Mutations in a nanobody against a Paraburkholderia zinc finger protein

Target, a zinc finger CHC2-type domain-containing protein from Paraburkholderia: MPSDIIAVVSQFVSLQQGLRAYWGRCPFHDERGMTHFSVNPATQRFYCFGCGRGGGVDDFLRYIEERGKQR

Starting nanobody binder, numbered sequentially along the chain: QVQLVESGGGLVQAGGTLKLSCAASGSITDFDFMAWYRQAPGKQRELVASIADYYLINYADSVKGRFTISKDNAENTLYLRMNSLKPEDTAVYYCKAAAWYGGYIVDYWGQGTQVTVSS

All structures and binding outcomes below were computed, and none was measured.

Round 1. The binder received Phe33Leu, Asn58Lys, Ala98Val and Gly102Val. Phe33 had packed on target Trp23 and Phe49, Asn58 on Met34 and Thr35 (with a hydrogen bond to Thr35), and Ala98 on Phe49, while Gly102 grazed Asn40 and Thr43. The variant was predicted to be affinity-lowering. It could not be placed reliably on the target, leaving the cause unresolved.

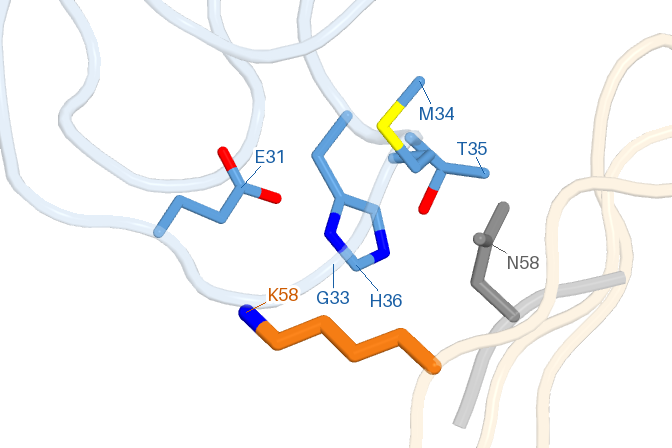
Asn58Lys near target Met34, Thr35 and His36, with the old side chain gray, the new one orange and target residues blue. Throughout, dashed lines are the polar contacts of just the one model drawn; only those that persist from model to model count as bonds in the text.

Round 2. Phe33Ile in CDR1 and Asn58Ile in CDR2 revisited two of those positions and their contacts. The modelled complex was about as tight as with the starting design, which was kept. Ile33 packed on target Trp23, His36 and Phe49, while Ile58 lay against Met34 and His36 without the Thr35 hydrogen bond. Gains elsewhere, including a salt bridge from binder Asp30 to target Arg20, may have offset that loss.

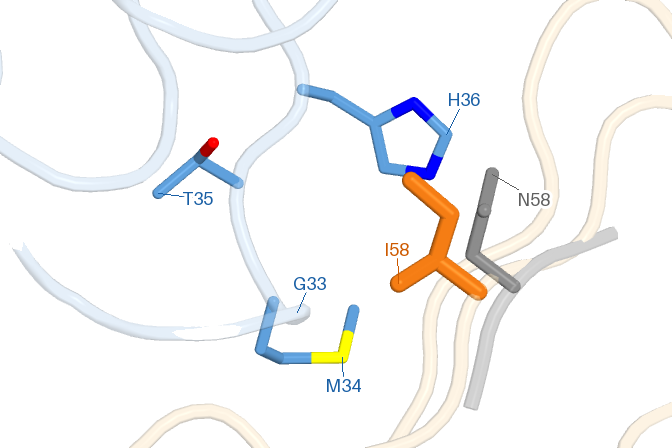
Asn58Ile beside target Met34, Thr35 and His36.

Round 3. Leu56Asn replaced a CDR2 leucine that had packed on target Gln16 and Trp23. Predicted binding rose sharply, and this became the best design so far. Asn56 still touched Trp23 and hydrogen-bonded to both the side chain and backbone of Thr35, while binder Ser50 engaged target His36. The amide probably satisfied polar groups that leucine could not.

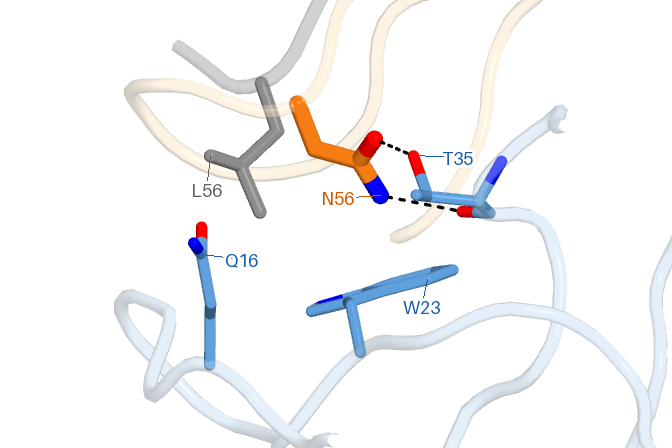
Leu56Asn among target Gln16, Trp23 and Thr35.

Round 4. Ala52Ser in CDR2 was paired with Ile105Phe in CDR3. Ala52 had rested on target Trp23, and Ile105 on Tyr47 and Phe49. The pair was a large predicted regression from the best design so far. No dependable pose emerged; a rigid ring at 105 may have fitted poorly, but neither mutation was tested alone.

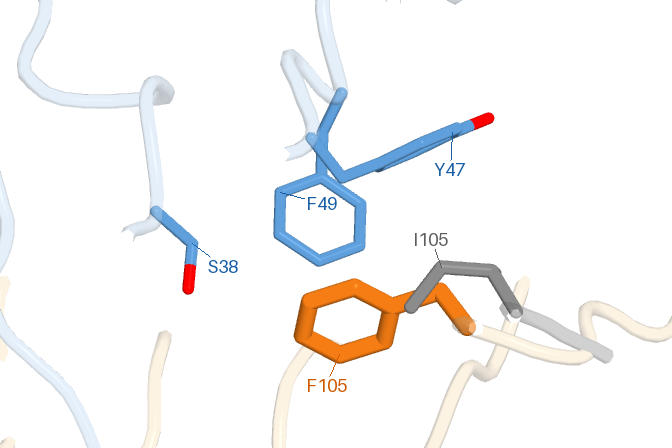
Ile105Phe next to target Tyr47 and Phe49.

Round 5. Asn56Asp put a charge on the residue that touched target Trp23 and hydrogen-bonded to Thr35. Its computed effect on binding was strongly negative. Asp56 kept the bond to the Thr35 side chain but lost the backbone bond and the Trp23 contact. A carboxylate lacks the amide's hydrogen-bond donor and is costlier to bury, which probably explained the drop.

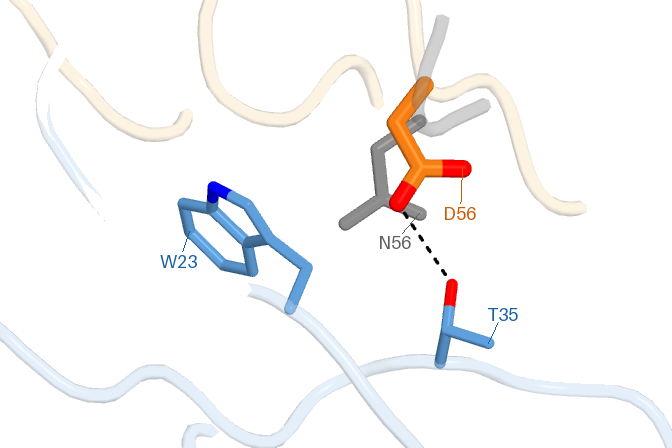
Asn56Asp with target Trp23 and Thr35.

Round 6. Phe33Asp, Asn56Ser, Tyr59Phe and Ile105Thr were made together. Phe33 had packed on target His36 and Phe49, Asn56 had engaged Trp23 and Thr35, Tyr59 had brushed Met34, and Ile105 had lain on Tyr47 and Phe49. The variant was predicted to lower affinity greatly, and its position on the target was uncertain. Setting polar groups against aromatic rings plausibly contributed.

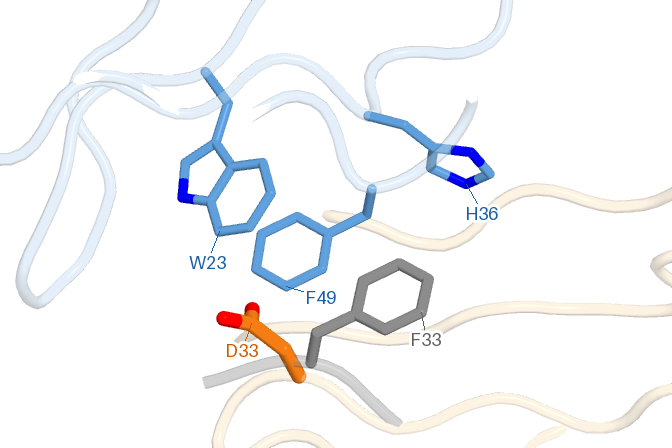
Phe33Asp near target Trp23, His36 and Phe49, with the variant laid onto the earlier design's pose.

Round 7. Ala52Asn and Tyr54Ala both altered CDR2, where Ala52 had touched target Trp23 and Tyr54 had made no stable contact. The modelled complex was tighter, and the variant became the best design so far. Asn52 kept Trp23 and hydrogen-bonded to the Thr35 backbone, Ala54 packed on Gln16 and Trp23, and binder Asn56 moved its hydrogen bonding from Thr35 to Gln16. The loop apparently settled into a better fit, though the credit could not be divided.

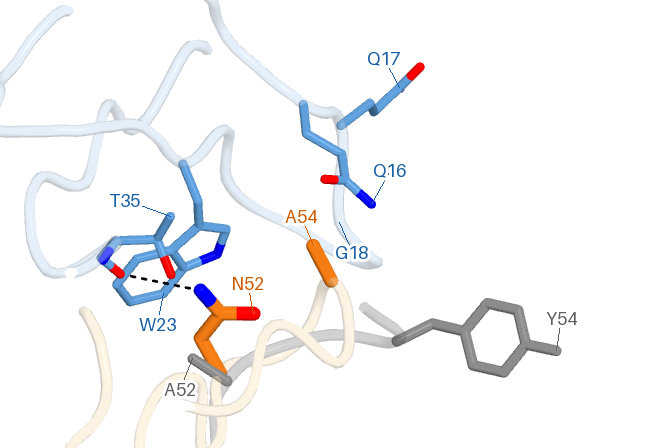
Tyr54Ala and Ala52Asn near target Gln16, Trp23 and Thr35, with the old binder laid onto the new pose.

Round 8. Asp53Tyr was combined with Lys96Tyr. Asp53 had packed on target Gly18 and Leu19 and hydrogen-bonded to Trp23 and the backbone of Leu19 and Arg20; Lys96 had only skimmed Phe49. Predicted binding fell steeply. No reliable pose was obtained, but tyrosine may have been too large for the turn around Leu19.

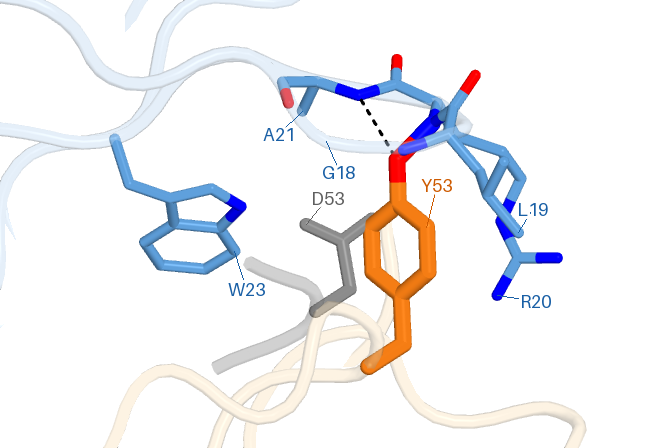
Asp53Tyr beside target Gly18, Leu19, Arg20 and Trp23.

Round 9. Gly102Trp enlarged a CDR3 residue that had grazed target Asn40 and Thr43. The prediction was essentially unchanged from the best design so far, and the mutation was not kept. Trp102 made the same faint contacts, suggesting that its ring found little to bind.

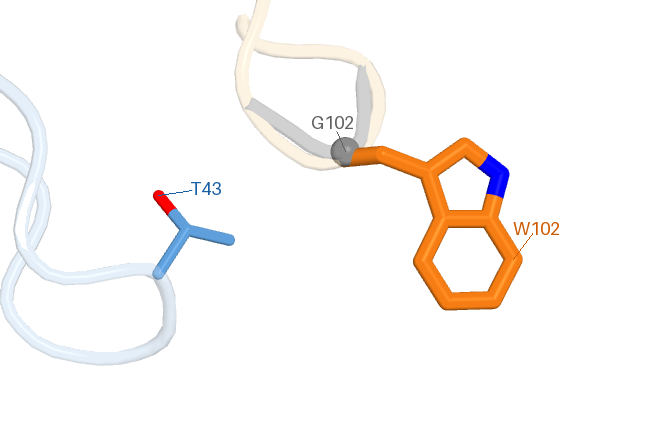
Gly102Trp near target Thr43.

Round 10. Asp53Ser changed the residue bound to target Gly18, Leu19, Arg20 and Trp23, and Gly103Pro changed one whose backbone hydrogen-bonded to Arg45. The predicted effect on binding was positive, and both were carried forward. Ser53 lost the Arg20 bond but kept its packing and hydrogen bonds to Trp23 and the Leu19 backbone; Pro103 kept the Arg45 bond. Burying less charge or stiffening CDR3 could each have helped.

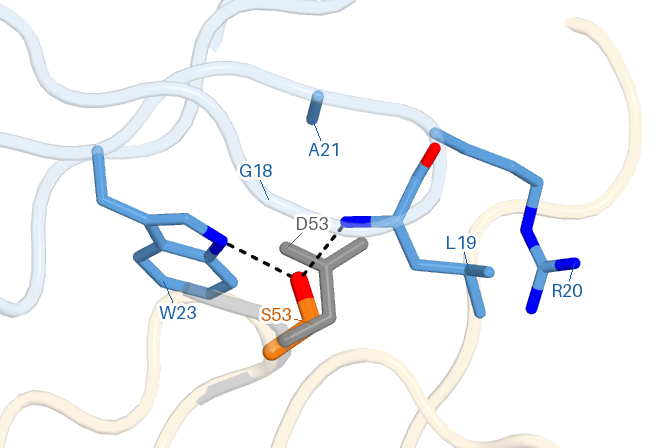
Asp53Ser beside target Gly18, Leu19, Arg20 and Trp23.

Round 11. Asn52Ser and Ile105Ala shortened two side chains. Asn52 had engaged target Trp23 and the Thr35 backbone, and Ile105 had packed on Tyr47 and Phe49. The variant was computed to be strongly affinity-lowering. Ser52 lost the Thr35 bond, and neighbouring Ser53 lost its packing on target Gly18 and Leu19 and its bond to Trp23. Ala105 still reached both rings but presumably covered less of them.

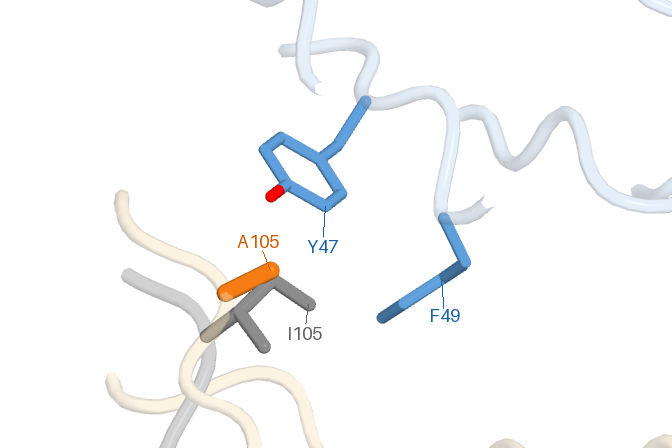
Ile105Ala next to target Tyr47 and Phe49.

Round 12. Phe31Leu and Gly102Leu changed peripheral residues, the first lightly touching target Leu19 and the second Asn40 and Thr43. The complex was predicted to be looser than with the best design so far. Leu31 remained marginal and Leu102 packed on Thr43, but binder Trp100 lost its packing on target Ser38 and Pro103 its bond to Arg45. New hydrogen bonds to target Arg20 apparently did not compensate.

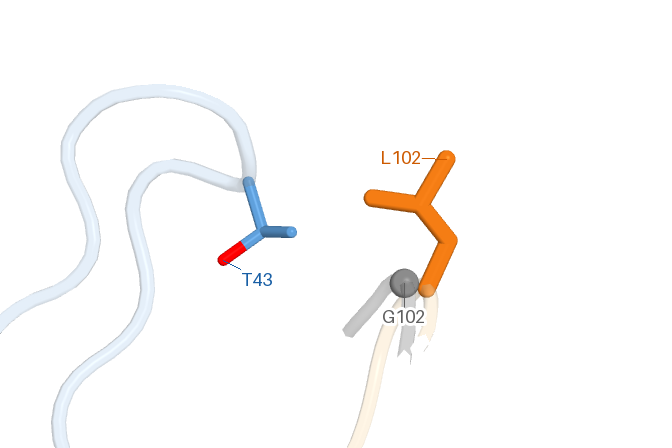
Gly102Leu near target Thr43.

Round 13. Asp30Glu lengthened a CDR1 residue that had packed on target Leu19 and held Arg20 through a salt bridge and a backbone hydrogen bond. Predicted binding stayed level, and the mutation was set aside. Glu30 lost the Leu19 contact but kept both links to Arg20, so either acid seemed adequate.

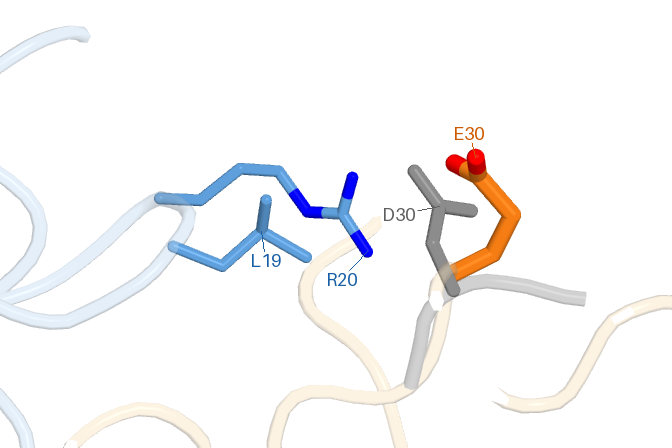
Asp30Glu with target Leu19 and Arg20.

Round 14. Asn58Ser was made with Gly102Leu. Asn58 had packed on target Met34 and hydrogen-bonded to the side chain and backbone of Thr35, while Gly102 had grazed Asn40 and Thr43. This was a major predicted regression from the best design so far. Leu102 again touched Thr43, and Ser58 retained only Met34. Serine perhaps offered neither asparagine's polar reach nor isoleucine's packing, although Leu102 may have shared the cost.

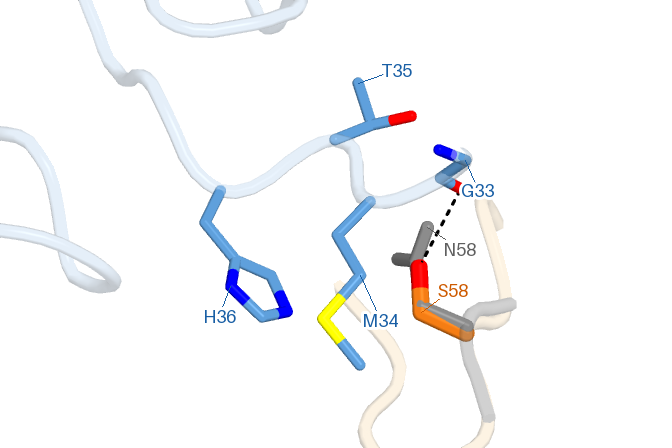
Asn58Ser beside target Met34, Thr35 and His36.

Round 15. Ser50Arg and Ser53Arg introduced two long, positive side chains into CDR2. Ser50 had hydrogen-bonded to target His36, and Ser53 had fitted against Gly18, Leu19 and Trp23. The modelled effect on binding was strongly negative. The variant had no trustworthy pose; crowding and repulsion from target Arg20 were both possible causes.

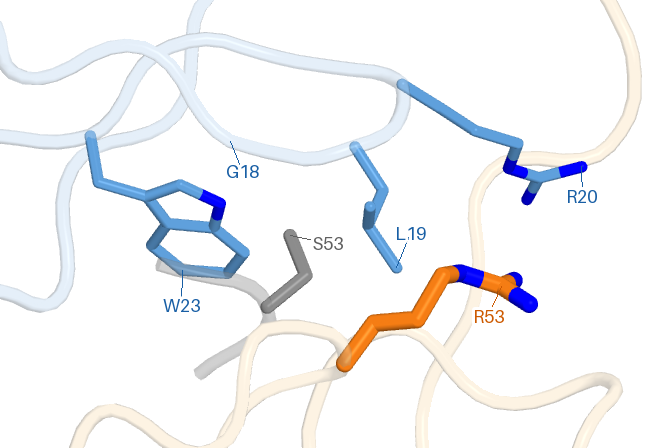
Ser53Arg near target Gly18, Leu19, Arg20 and Trp23.

Round 16. Thr29Ser, Asp30Glu, Tyr55Gly and Asp107His were introduced together. Of the original residues, only Asp30 had made stable contacts, with target Leu19 and Arg20. The variant was predicted to be affinity-enhancing and became the best design so far. Ser29 brushed Leu19, Glu30 held Arg20, Gly55 stayed clear, and His107 packed on Tyr47 and Phe49. Since Asp30Glu alone had been neutral, the new ring contact was a plausible, though unisolated, source of the gain.

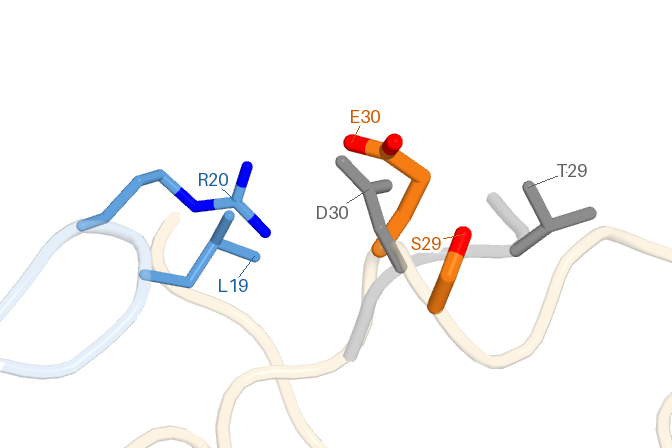
Asp30Glu and Thr29Ser near target Leu19 and Arg20.

Round 17. Asp32Asn altered a CDR1 residue salt-bridged to target Arg20, and Ala98Phe enlarged a CDR3 residue resting on Phe49. The modelled complex was much looser than with the best design so far. Asn32 only skimmed Arg20, Ala21 and Trp23. Phe98 packed on Trp23 and Phe49, but binder His107 lost target Tyr47. The missing salt bridge, crowding at 98, or both probably accounted for the decline.

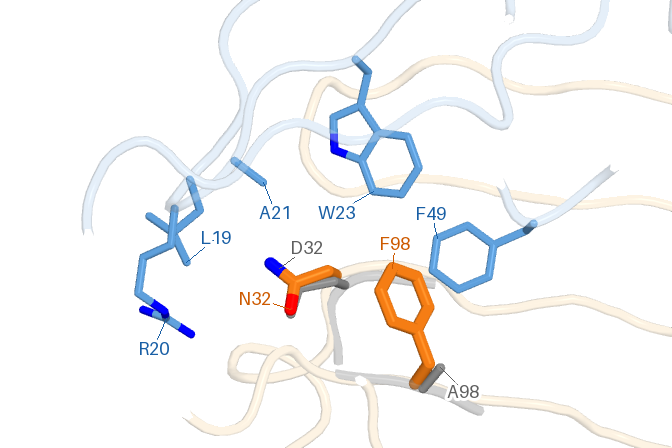
Asp32Asn and Ala98Phe with target Arg20, Trp23 and Phe49.

Round 18. Asn52Pro replaced the residue that packed on target Trp23 and hydrogen-bonded to the Thr35 backbone. Predicted binding went down. Pro52 kept Trp23 but had no donor for Thr35, and binder Asn56 lost its bond to target Gln16, suggesting that Asn52 also helped organize the loop.

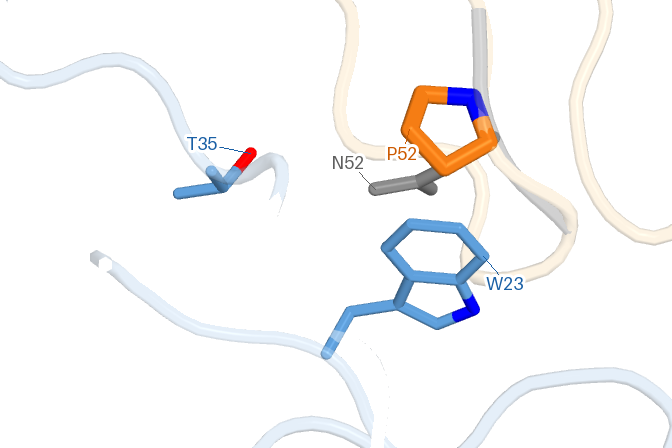
Asn52Pro with target Trp23 and Thr35.

Round 19. Gly102Tyr returned to the glycine bordering target Asn40 and Thr43. It was a predicted regression from the best design so far. Tyr102 packed on Thr43, while binder Trp100 lost its packing on target Ser38 and Pro103 its bond to Arg45, as in round 12. Because tryptophan had been tolerated, size alone was no explanation; pressing against Thr43 may have displaced CDR3.

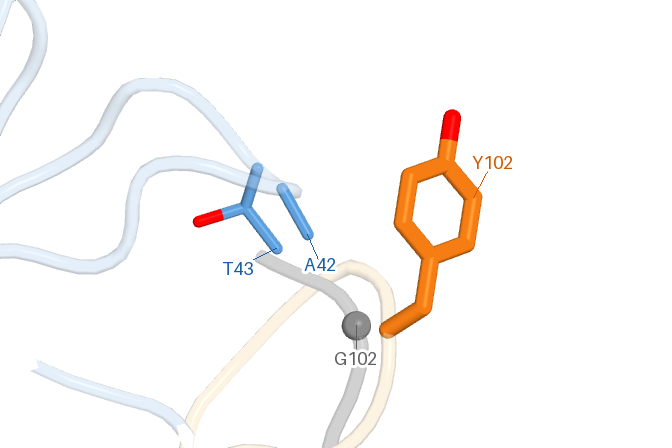
Gly102Tyr near target Ala42 and Thr43.

The best design overall came from round 16 and carried the mutations of rounds 3, 7, 10 and 16. Its interface was modelled with confidence, and it was predicted to bind far better than the starting design.

Final binder: QVQLVESGGGLVQAGGTLKLSCAASGSISEFDFMAWYRQAPGKQRELVASINSAGNINYADSVKGRFTISKDNAENTLYLRMNSLKPEDTAVYYCKAAAWYGPYIVHYWGQGTQVTVSS

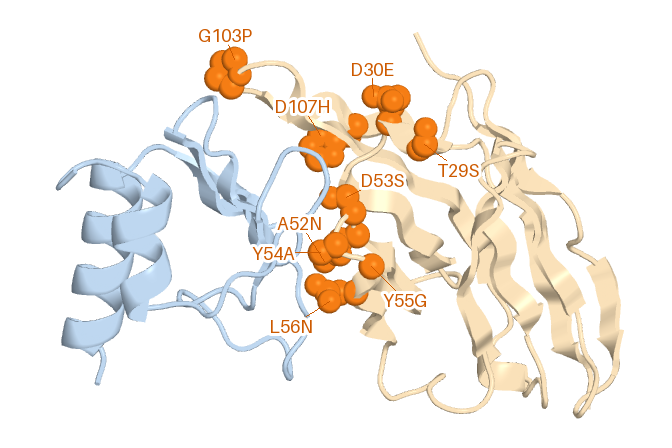
The final complex, with the target pale blue, the binder pale orange and side chains that differ from the start as orange spheres.

The predictions favored nonpolar and ring-bearing side chains over the target's aromatic surface. Binder Phe33 covered target Trp23, His36 and Phe49; Ala98 touched Phe49; and Ile105 and His107 lay on Tyr47 and Phe49. Binder Trp100, never varied, spanned target Ser38, Asn40 and Arg45 through Tyr47, with the backbone of binder Pro103 bonded to Arg45.

In CDR2, they favored compact, uncharged residues, mostly able to hydrogen-bond: asparagine at 52, 56 and 58 for target Thr35 and Gln16, serine at 50 for His36, serine at 53 for Leu19 and Trp23, and alanine at 54 against Gln16 and Trp23. Negative charge suited binder positions 30 and 32, facing target Arg20, and framework Asp61 paired with target Arg32.

The predictions disfavored aspartate at binder position 56, proline at 52 and tyrosine at 102, each tested alone. Evidence from combined mutations also argued against bulky residues at 50, 53 and 98, serine at 52 or 58, neutralizing Asp32, and replacing Ile105.